Nanobody mutations against a DUF86 domain-containing protein

The nanobody covered a mostly helical surface of a DUF86 domain-containing protein from Nitrososphaerota, where nonpolar and aromatic side chains lay among charged ones. Every structure here was predicted, and every judgment of binding was inferred from those predictions rather than measured.

Target sequence: MVTRTEYLKGMLGQALESCQNIGDLKDKPGDLAVMRQDLLRIRGILQVIVNKINPRDYPDADISGLVSRSRGFLDNYYFEREMDIMEPLYGDDPGRLRHLRFKILEALHDKGLSEKMRDVFSDL

Starting nanobody: QLQLVESGGGLVQAGGSLRLSCTASGSTFAMGWFRQGPGKEREFVAVIFVGSGLIYYVDSVKGRFTISRDNAKNTLYLQMNSLKSEDTAVYYCAAATISNTNKFYWGKGTRVTVSS

Modelled complex:
């Protein structure tokens, strides 16, 4: 049996783990696929947060702030689509992988999304 | 259907410069340039992603070519400096929409000839 709070905390933990995984990559052959997998996991979790998580159910955590920042990321960043275009062009160039990785991490930090995920994770 | 119209190709001496333009008929997610030299396969040159602002170049043109975009005019540019004979090619504008990133729309191409 998984409570509503345990469910949300678990999803945030998985999203934060994926952020860490992307940050830990060394920009080697195959890392585009790894980055894509972790990015899609994050995006899927953010989509659930936006669509299914009701702030009223969690009065002791800033869920409204989490939802708004999650929606902002989903609306403004489409890195999975950029990867669709990049992969057949030149795949695994280390400098390009590093540049993409840093842009993804910068976007996750933008407007405080990653900080909000950590804050809500701790408050649950 | 997205339409792309290129211009700016021509004959130029080695060491010279050209500026290519490409206007898109609608919204794009990514725009870029490919080229096809005599007897060669079409190769990637440069791309700009509208949302993230990310720009990528093939290594052989880095430092010499600059891709840019005028969002208001829906127009893509390629500034080509320090041109070499191996840059001789038909240059194609390419674009993708957010709804189908697996399909490029292509212009008809503009010829660039770099004479020695």
């Amino acid at each position: 049996m998984v409570t509503r709070t345990e469910y949300l905390k678990g999803m945030l933990g998985q999203a934060l783990e994926s952020c860490q995984n992307i940050g830990d990559l060394k920009d080697k052959p195959g890392d585009l696929a790894v980055m894509r997998q972790d990015l899609l996991r994050i995006r899927g979790i953010l989509q659930v947060i936006v669509n299914k998580i009701n702030p009223r159910d969690y009065p002791d955590a800033d869920i409204s702030g989490l939802v708004s920042r999650s929606r902002g990321f989903l609306d403004n960043y489409y890195f999975e689509r950029e990867m669709d275009i990049m992969e057949p062009l030149y795949g695994d160039d280390p400098g390009r992988l590093r540049h993409l990785r840093f842009k993804i991490l910068e976007a996750l930090h933008d407007k405080g999304l990653s900080e909000k995920m950590r804050d809500v994770f701790s408050d649950l | 259907q997205l339409q792309l119209v290129e211009s700016g190709g021509g004959l130029v001496q080695a060491g010279g410069s050209l500026r290519l333009s490409c206007t898109a008929s609608g919204s794009t997610f990514a725009m870029g340039w490919f080229r096809q030299g005599p007897g060669k396969e079409r190769e990637f040159v440069a791309v700009i992603f509208v949302g993230s602002g990310l720009i990528y170049y093939v290594d052989s043109v880095k430092g010499r070519f600059t891709i840019s975009r005028d969002n208001a005019k829906n127009t893509l540019y390629l500034q080509m400096n320090s041109l070499k004979s191996e840059d001789t090619a038909v240059y194609y504008c390419a674009a993708a929409t957010i709804s189908n990133t697996n399909k490029f729309y292509w212009g008809k191409g503009t010829r660039v000839t770099v004479s020695s």

Numbering ran sequentially along each chain, not by an antibody scheme. At the start, binder F29 and F49 lay against target E82 and I85, while binder F34 and F44 met target L89. Each candidate was made from, and compared with, the best design at that point, called the parent sequence.

1. I to R at position 98 and F to W at position 104 left predicted binding about the same, and the parent sequence stayed. Binder R98 still touched target Y78 and added a hydrogen bond to it, but gave up the isoleucine's contact with target R81, possibly an even trade. Binder W104 rested on target I85, as the phenylalanine had.

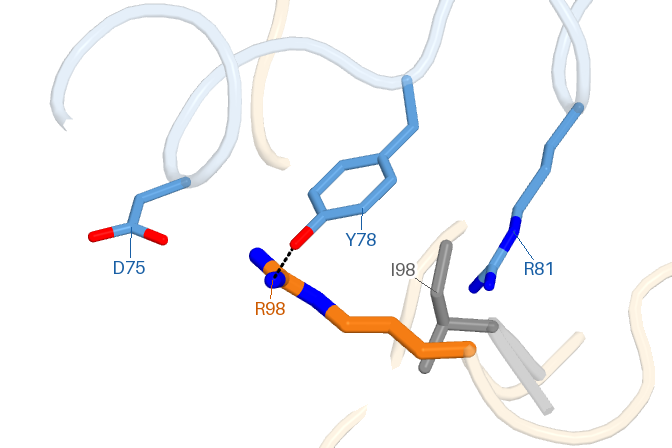
I to R at binder position 98 beside target D75, Y78 and R81, with the old side chain gray, the new one orange and the target's residues blue. Only one of the repeated predictions is pictured each time, with dashes for its possible hydrogen bonds; a bond that most other predictions lack is treated as absent in the text.

2. F to W at position 29, T to R at 101 and N to E at 102 were disfavored by the calculation and dropped. No reliable complex emerged. Binder F29 had fitted against target Y78, R81, E82 and I85, where tryptophan may have been too bulky. Binder T101 had touched target R81, which could repel an arginine, while binder N102 had lacked a consistent partner.

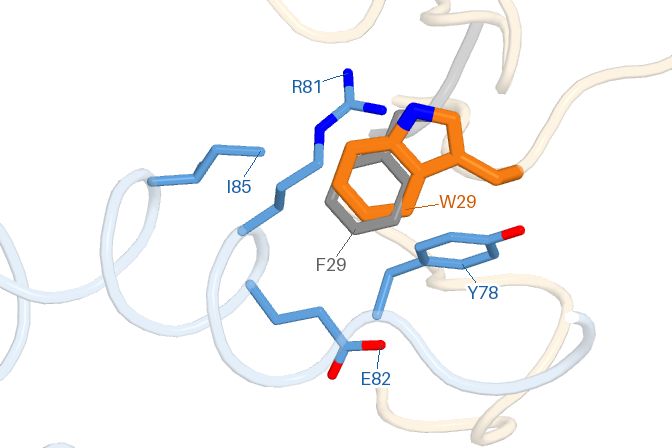
F to W at binder position 29, with target Y78, R81, E82 and I85.

3. L to R at position 54 with T to W at 101 gave a large predicted loss, and the nanobody's placement became uncertain. Binder L54 had leaned on target F79, H99 and K103, so arginine probably brought positive charge near the lysine. Tryptophan removed the small hydroxyl side chain of binder T101, which had hydrogen-bonded to target D84. Neither mutation was kept.

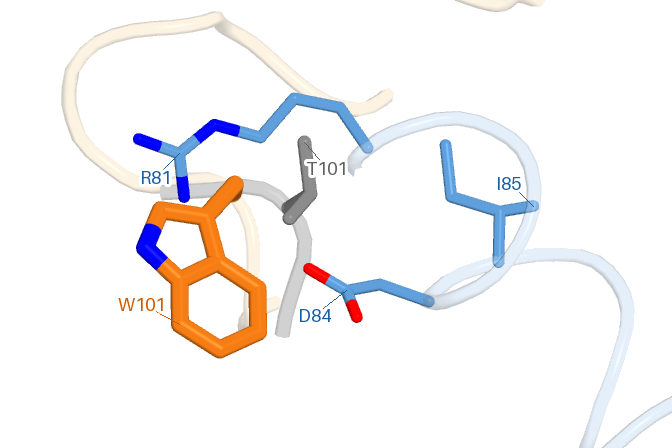
T to W at binder position 101, overlaid on the parent's pose, with target R81, D84 and I85.

4. With I to L at position 98 and N to E at 100, the candidate was more likely to bind, by the model, and became the parent sequence. Binder L98 stayed against target Y78. Binder T97, L98 and E100 each gained a backbone hydrogen bond to target R81, although binder T101 left target I85. The loop seemed to settle around the arginine, perhaps helped by glutamate's opposite charge, but neither mutation was tested alone.

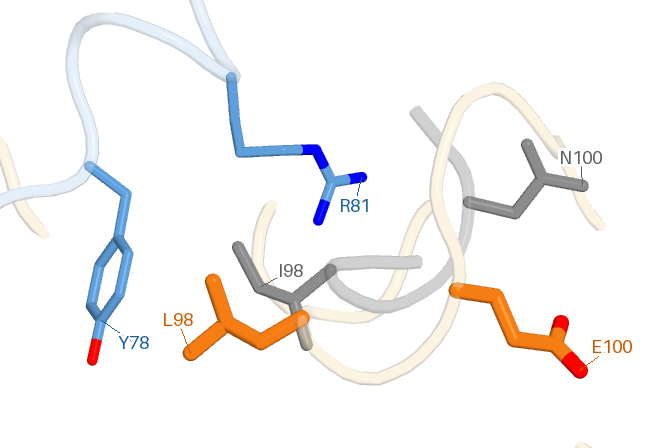
I to L at binder position 98 and N to E at 100, with target Y78 and R81.

5. The predicted effect of F to K at position 49 and S to R at 52 was strongly negative, leaving no dependable pose and no change of parent. Binder F49 had covered target E82, I85 and M86, and binder S52 had touched target F79 and hydrogen-bonded to E82. Positive charges near that glutamate apparently could not replace a flat ring and a compact hydroxyl.

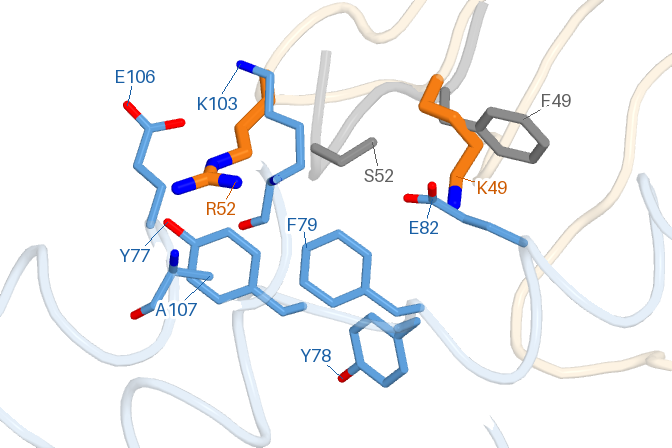
F to K at binder position 49 and S to R at 52, overlaid on the parent's pose, with target Y77, Y78, F79, E82 and K103.

6. F to I at position 29 and L to D at 98 made binding far less likely, by the model, and were discarded. Binder F29 and L98 had both rested on target Y78. The new complex was too uncertain to read, but a smaller branched side chain and a carboxylate probably covered that ring poorly.

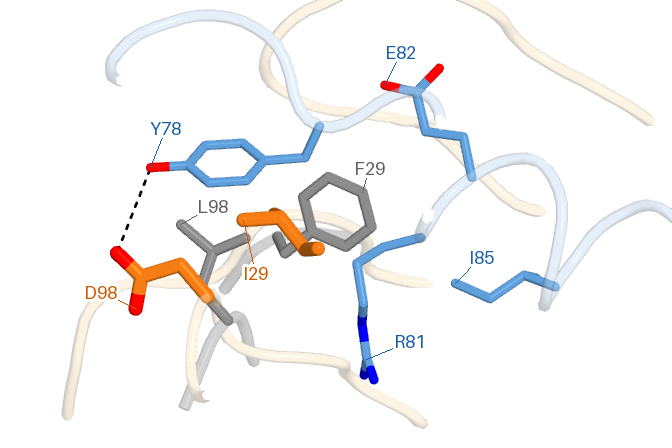
F to I at binder position 29 and L to D at 98, with target Y78, R81, E82 and I85.

7. L to I at position 54, A to V at 96 and F to W at 104 brought a predicted gain, and all three were carried forward. Binder V96 pressed on target I85, which alanine had only grazed, and binder W104 kept its contact there. Binder I54 exchanged target H99 for F79 while retaining K103. Elsewhere, binder Y57 and K62 formed hydrogen bonds to target Y90. Contacts with target R96 disappeared, including a salt bridge from binder D59 and a like-charge approach by binder K62. Fuller nonpolar cover of target I85 plausibly contributed.

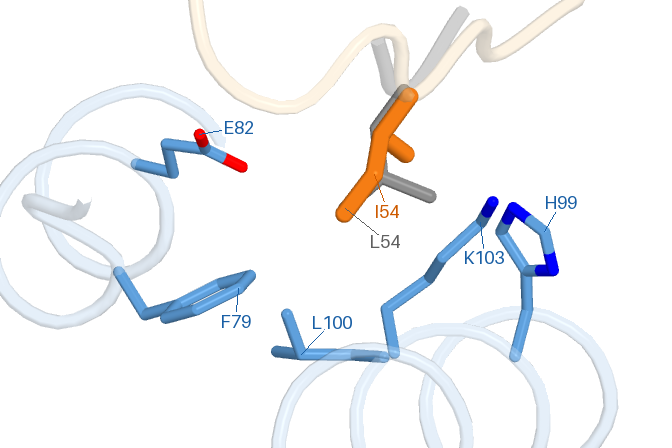
L to I at binder position 54, with target F79, E82, H99, L100 and K103.

8. F to H at position 29, F to Y at 49 and L to R at 98 were strongly disfavored by the calculation, which found no convincing pose. Both binder phenylalanines had bordered target I85, and more polar rings may have suited it poorly. Arginine at binder 98 had been tolerated in the first candidate, casting more suspicion on the rings. The parent sequence remained.

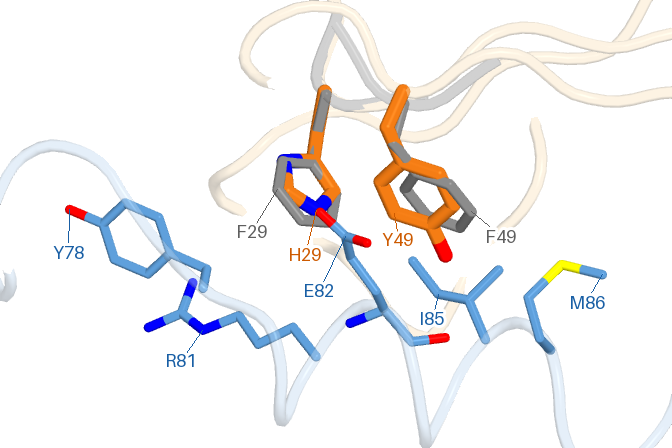
F to Y at binder position 49 and F to H at 29, overlaid on the parent's pose, with target Y78, R81, E82, I85 and M86.

9. F to D at position 49 plus I to H at 54 produced a large predicted loss and was set aside. Without a trustworthy pose, only the old contacts offered clues. Aspartate would have put negative charge beside target E82 and uncovered target I85 and M86. Histidine replaced a nonpolar contact with target F79 and K103.

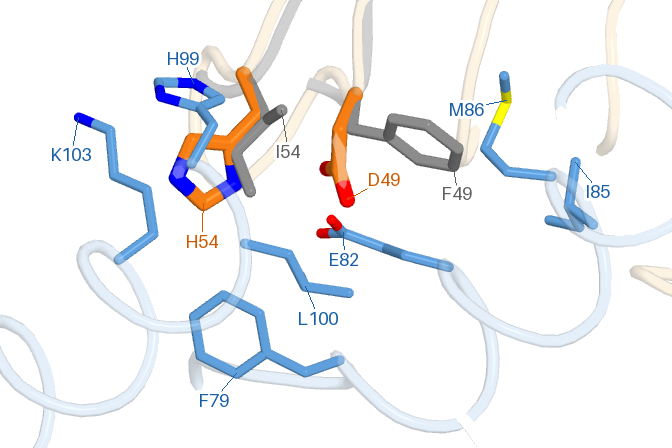
F to D at binder position 49 and I to H at 54, overlaid on the parent's pose, with target F79, E82, I85, M86 and K103.

10. Two reversions, I to L at position 54 and W to F at 104, had a negative predicted effect and were not retained. Binder L54 regained target H99, but binder F104 only brushed target I85, and binder K62 lost its hydrogen bond to target Y90. Since binder V96 was still present, the valine alone did not seem to explain the seventh candidate's gain.

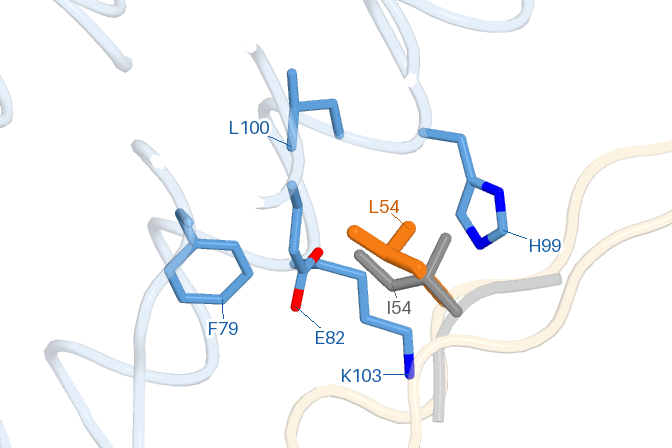
I to L at binder position 54, with target F79, E82, H99, L100 and K103.

11. A to G at position 30 and M to I at 31 were favored by the calculation and entered the parent sequence. Neither position consistently touched the target before or after, so direct contacts did not explain the result. Binder I54 shifted from target F79 onto E82, H99 and L100, and binder L98 lost its packing against target R81. An indirect change in loop shape was one possibility.

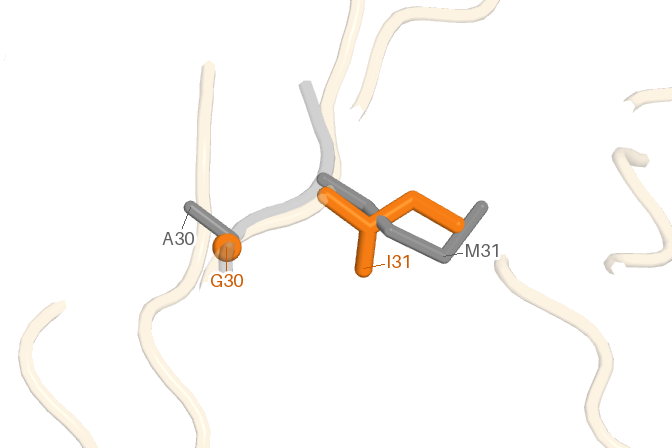
A to G at binder position 30 and M to I at 31, with no target residue near enough to draw.

12. After F to I at position 49, G to E at 51 and L to P at 98, binding was far less likely, by the model, and the candidate was dropped. Its placement was unresolved. Isoleucine removed the ring over target I85 and M86, glutamate added bulk and charge near target N76, and proline may have distorted the backbone that had bonded to target R81.

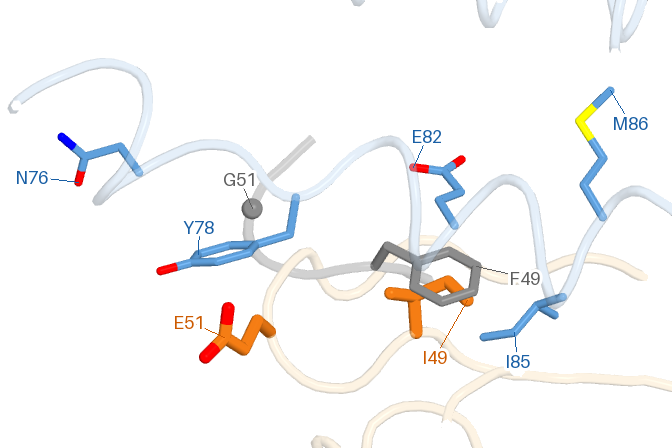
F to I at binder position 49 and G to E at 51, with target N76, Y78, E82, I85 and M86.

13. G to I at position 51 with V to A at 96 gave a predicted loss, so the parent sequence stood. Binder I51 reached target Y78, whereas glycine had skimmed target N76 and Y77, and binder A96 still met target I85. However, target E82 lost its hydrogen bond from binder Y56 and its contact with binder I54, and binder F44 left target Y90. These losses may have outweighed the added contact.

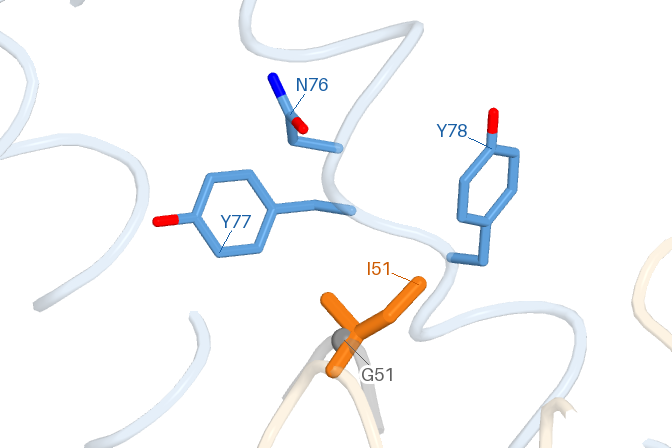
G to I at binder position 51, with target N76, Y77 and Y78.

14. For F to H at position 29, G to M at 51 and T to I at 101, the predicted effect was strongly negative, and none was kept. Binder H29 retained target E82 but lost Y78, R81 and I85. Binder M51 reached target N76, while binder I101 kept target R81 and lost I85. Binder I54 and Y56 also left target E82. The interface appeared to loosen at its center.

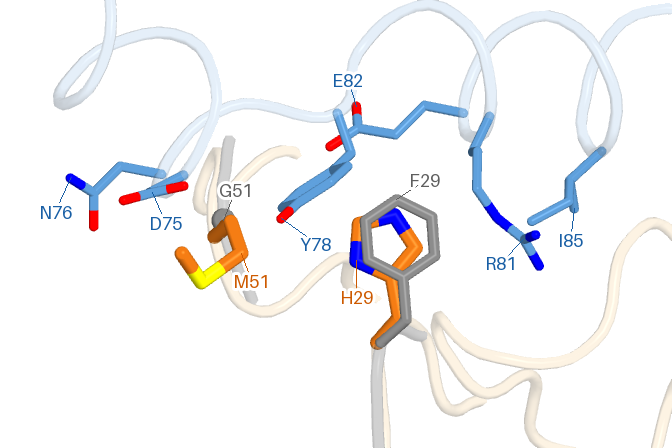
F to H at binder position 29 and G to M at 51, with target N76, Y78, R81, E82 and I85.

15. F to M at position 49 and Y to V at 56 were disfavored by the calculation and left behind. Binder M49, flexible and nonpolar, preserved the contacts with target E82, I85 and M86. Binder V56 touched target Y90 and R96 but lost the tyrosine's packing on target E82 and M86 and its hydrogen bond to E82. New backbone hydrogen bonds from binder S52 and Y57 apparently did not compensate.

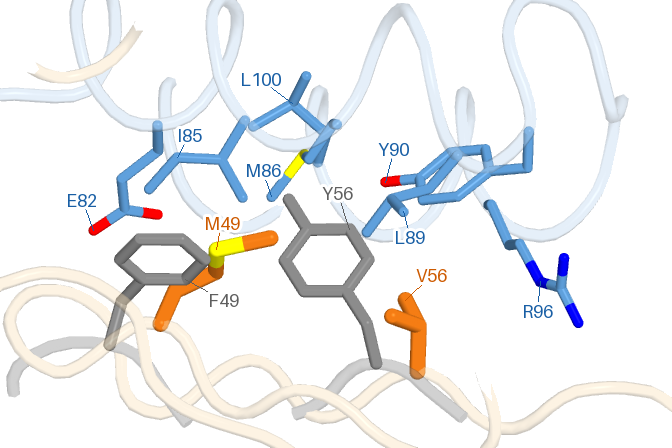
Y to V at binder position 56 and F to M at 49, with target E82, I85, M86, Y90 and R96.

16. Y to V at position 56 with W to Y at 104 brought a predicted loss and was not adopted. Binder V56, short and lacking a hydroxyl, touched target M86, Y90 and R96 but again missed E82. Binder Y104 scarcely reached target I85, and binder D59 approached the like-charged target D93. Both new side chains seemed too short for their former partners.

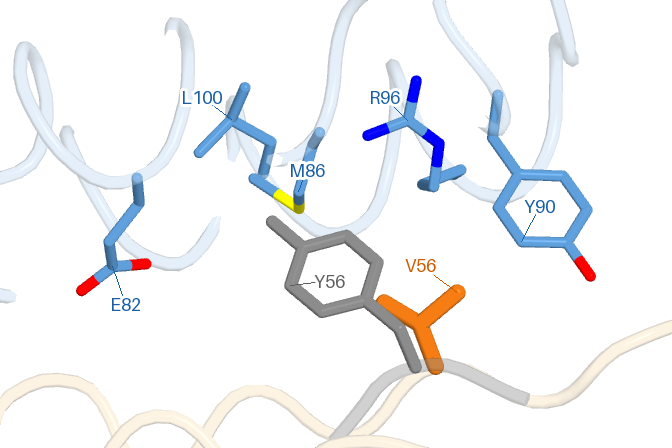
Y to V at binder position 56, with target E82, M86, Y90, R96 and L100.

The eleventh candidate was the best overall, and was far more likely to bind than the starting nanobody, by the model. It carried G30, I31, I54, V96, L98, E100 and W104, and its interface was predicted with confidence.

Final nanobody: QLQLVESGGGLVQAGGSLRLSCTASGSTFGIGWFRQGPGKEREFVAVIFVGSGIIYYVDSVKGRFTISRDNAKNTLYLQMNSLKSEDTAVYYCAAVTLSETNKWYWGKGTRVTVSS

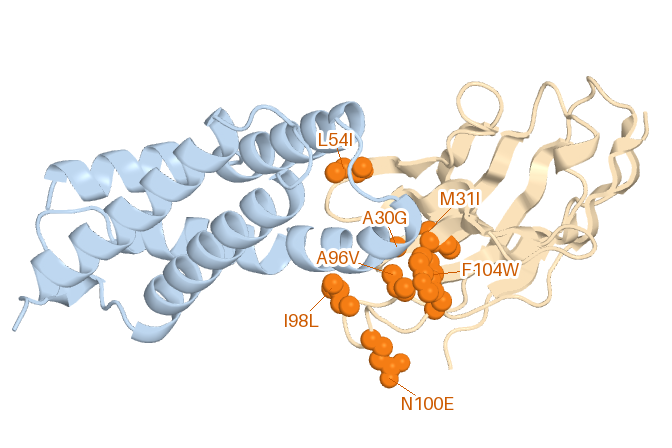
The whole final complex, with the target pale blue, the binder pale orange and side chains that differ from the start as orange spheres.

Overall, the predictions favored nonpolar cover over target I85, M86 and L89, edged with hydrogen bonds. Phenylalanines at binder 29 and 49 held the center, binder V96 and the broad W104 ring flanked target I85, and binder F34 and F44 covered target L89. Aliphatic side chains suited binder 54, against target H99, L100 and K103, and binder 98, against target Y78. The favored polar contacts ran from binder S52 and Y56 to target E82, from the loop around binder L98 to target R81, and from binder Y57 and K62 to target Y90.

The predictions disfavored candidates that replaced either central phenylalanine, put charged or polar residues at binder 54, enlarged binder G51, S52 or T101, or shortened binder Y56 or W104. Because mutations always came in groups, these preferences for single positions remained inferences.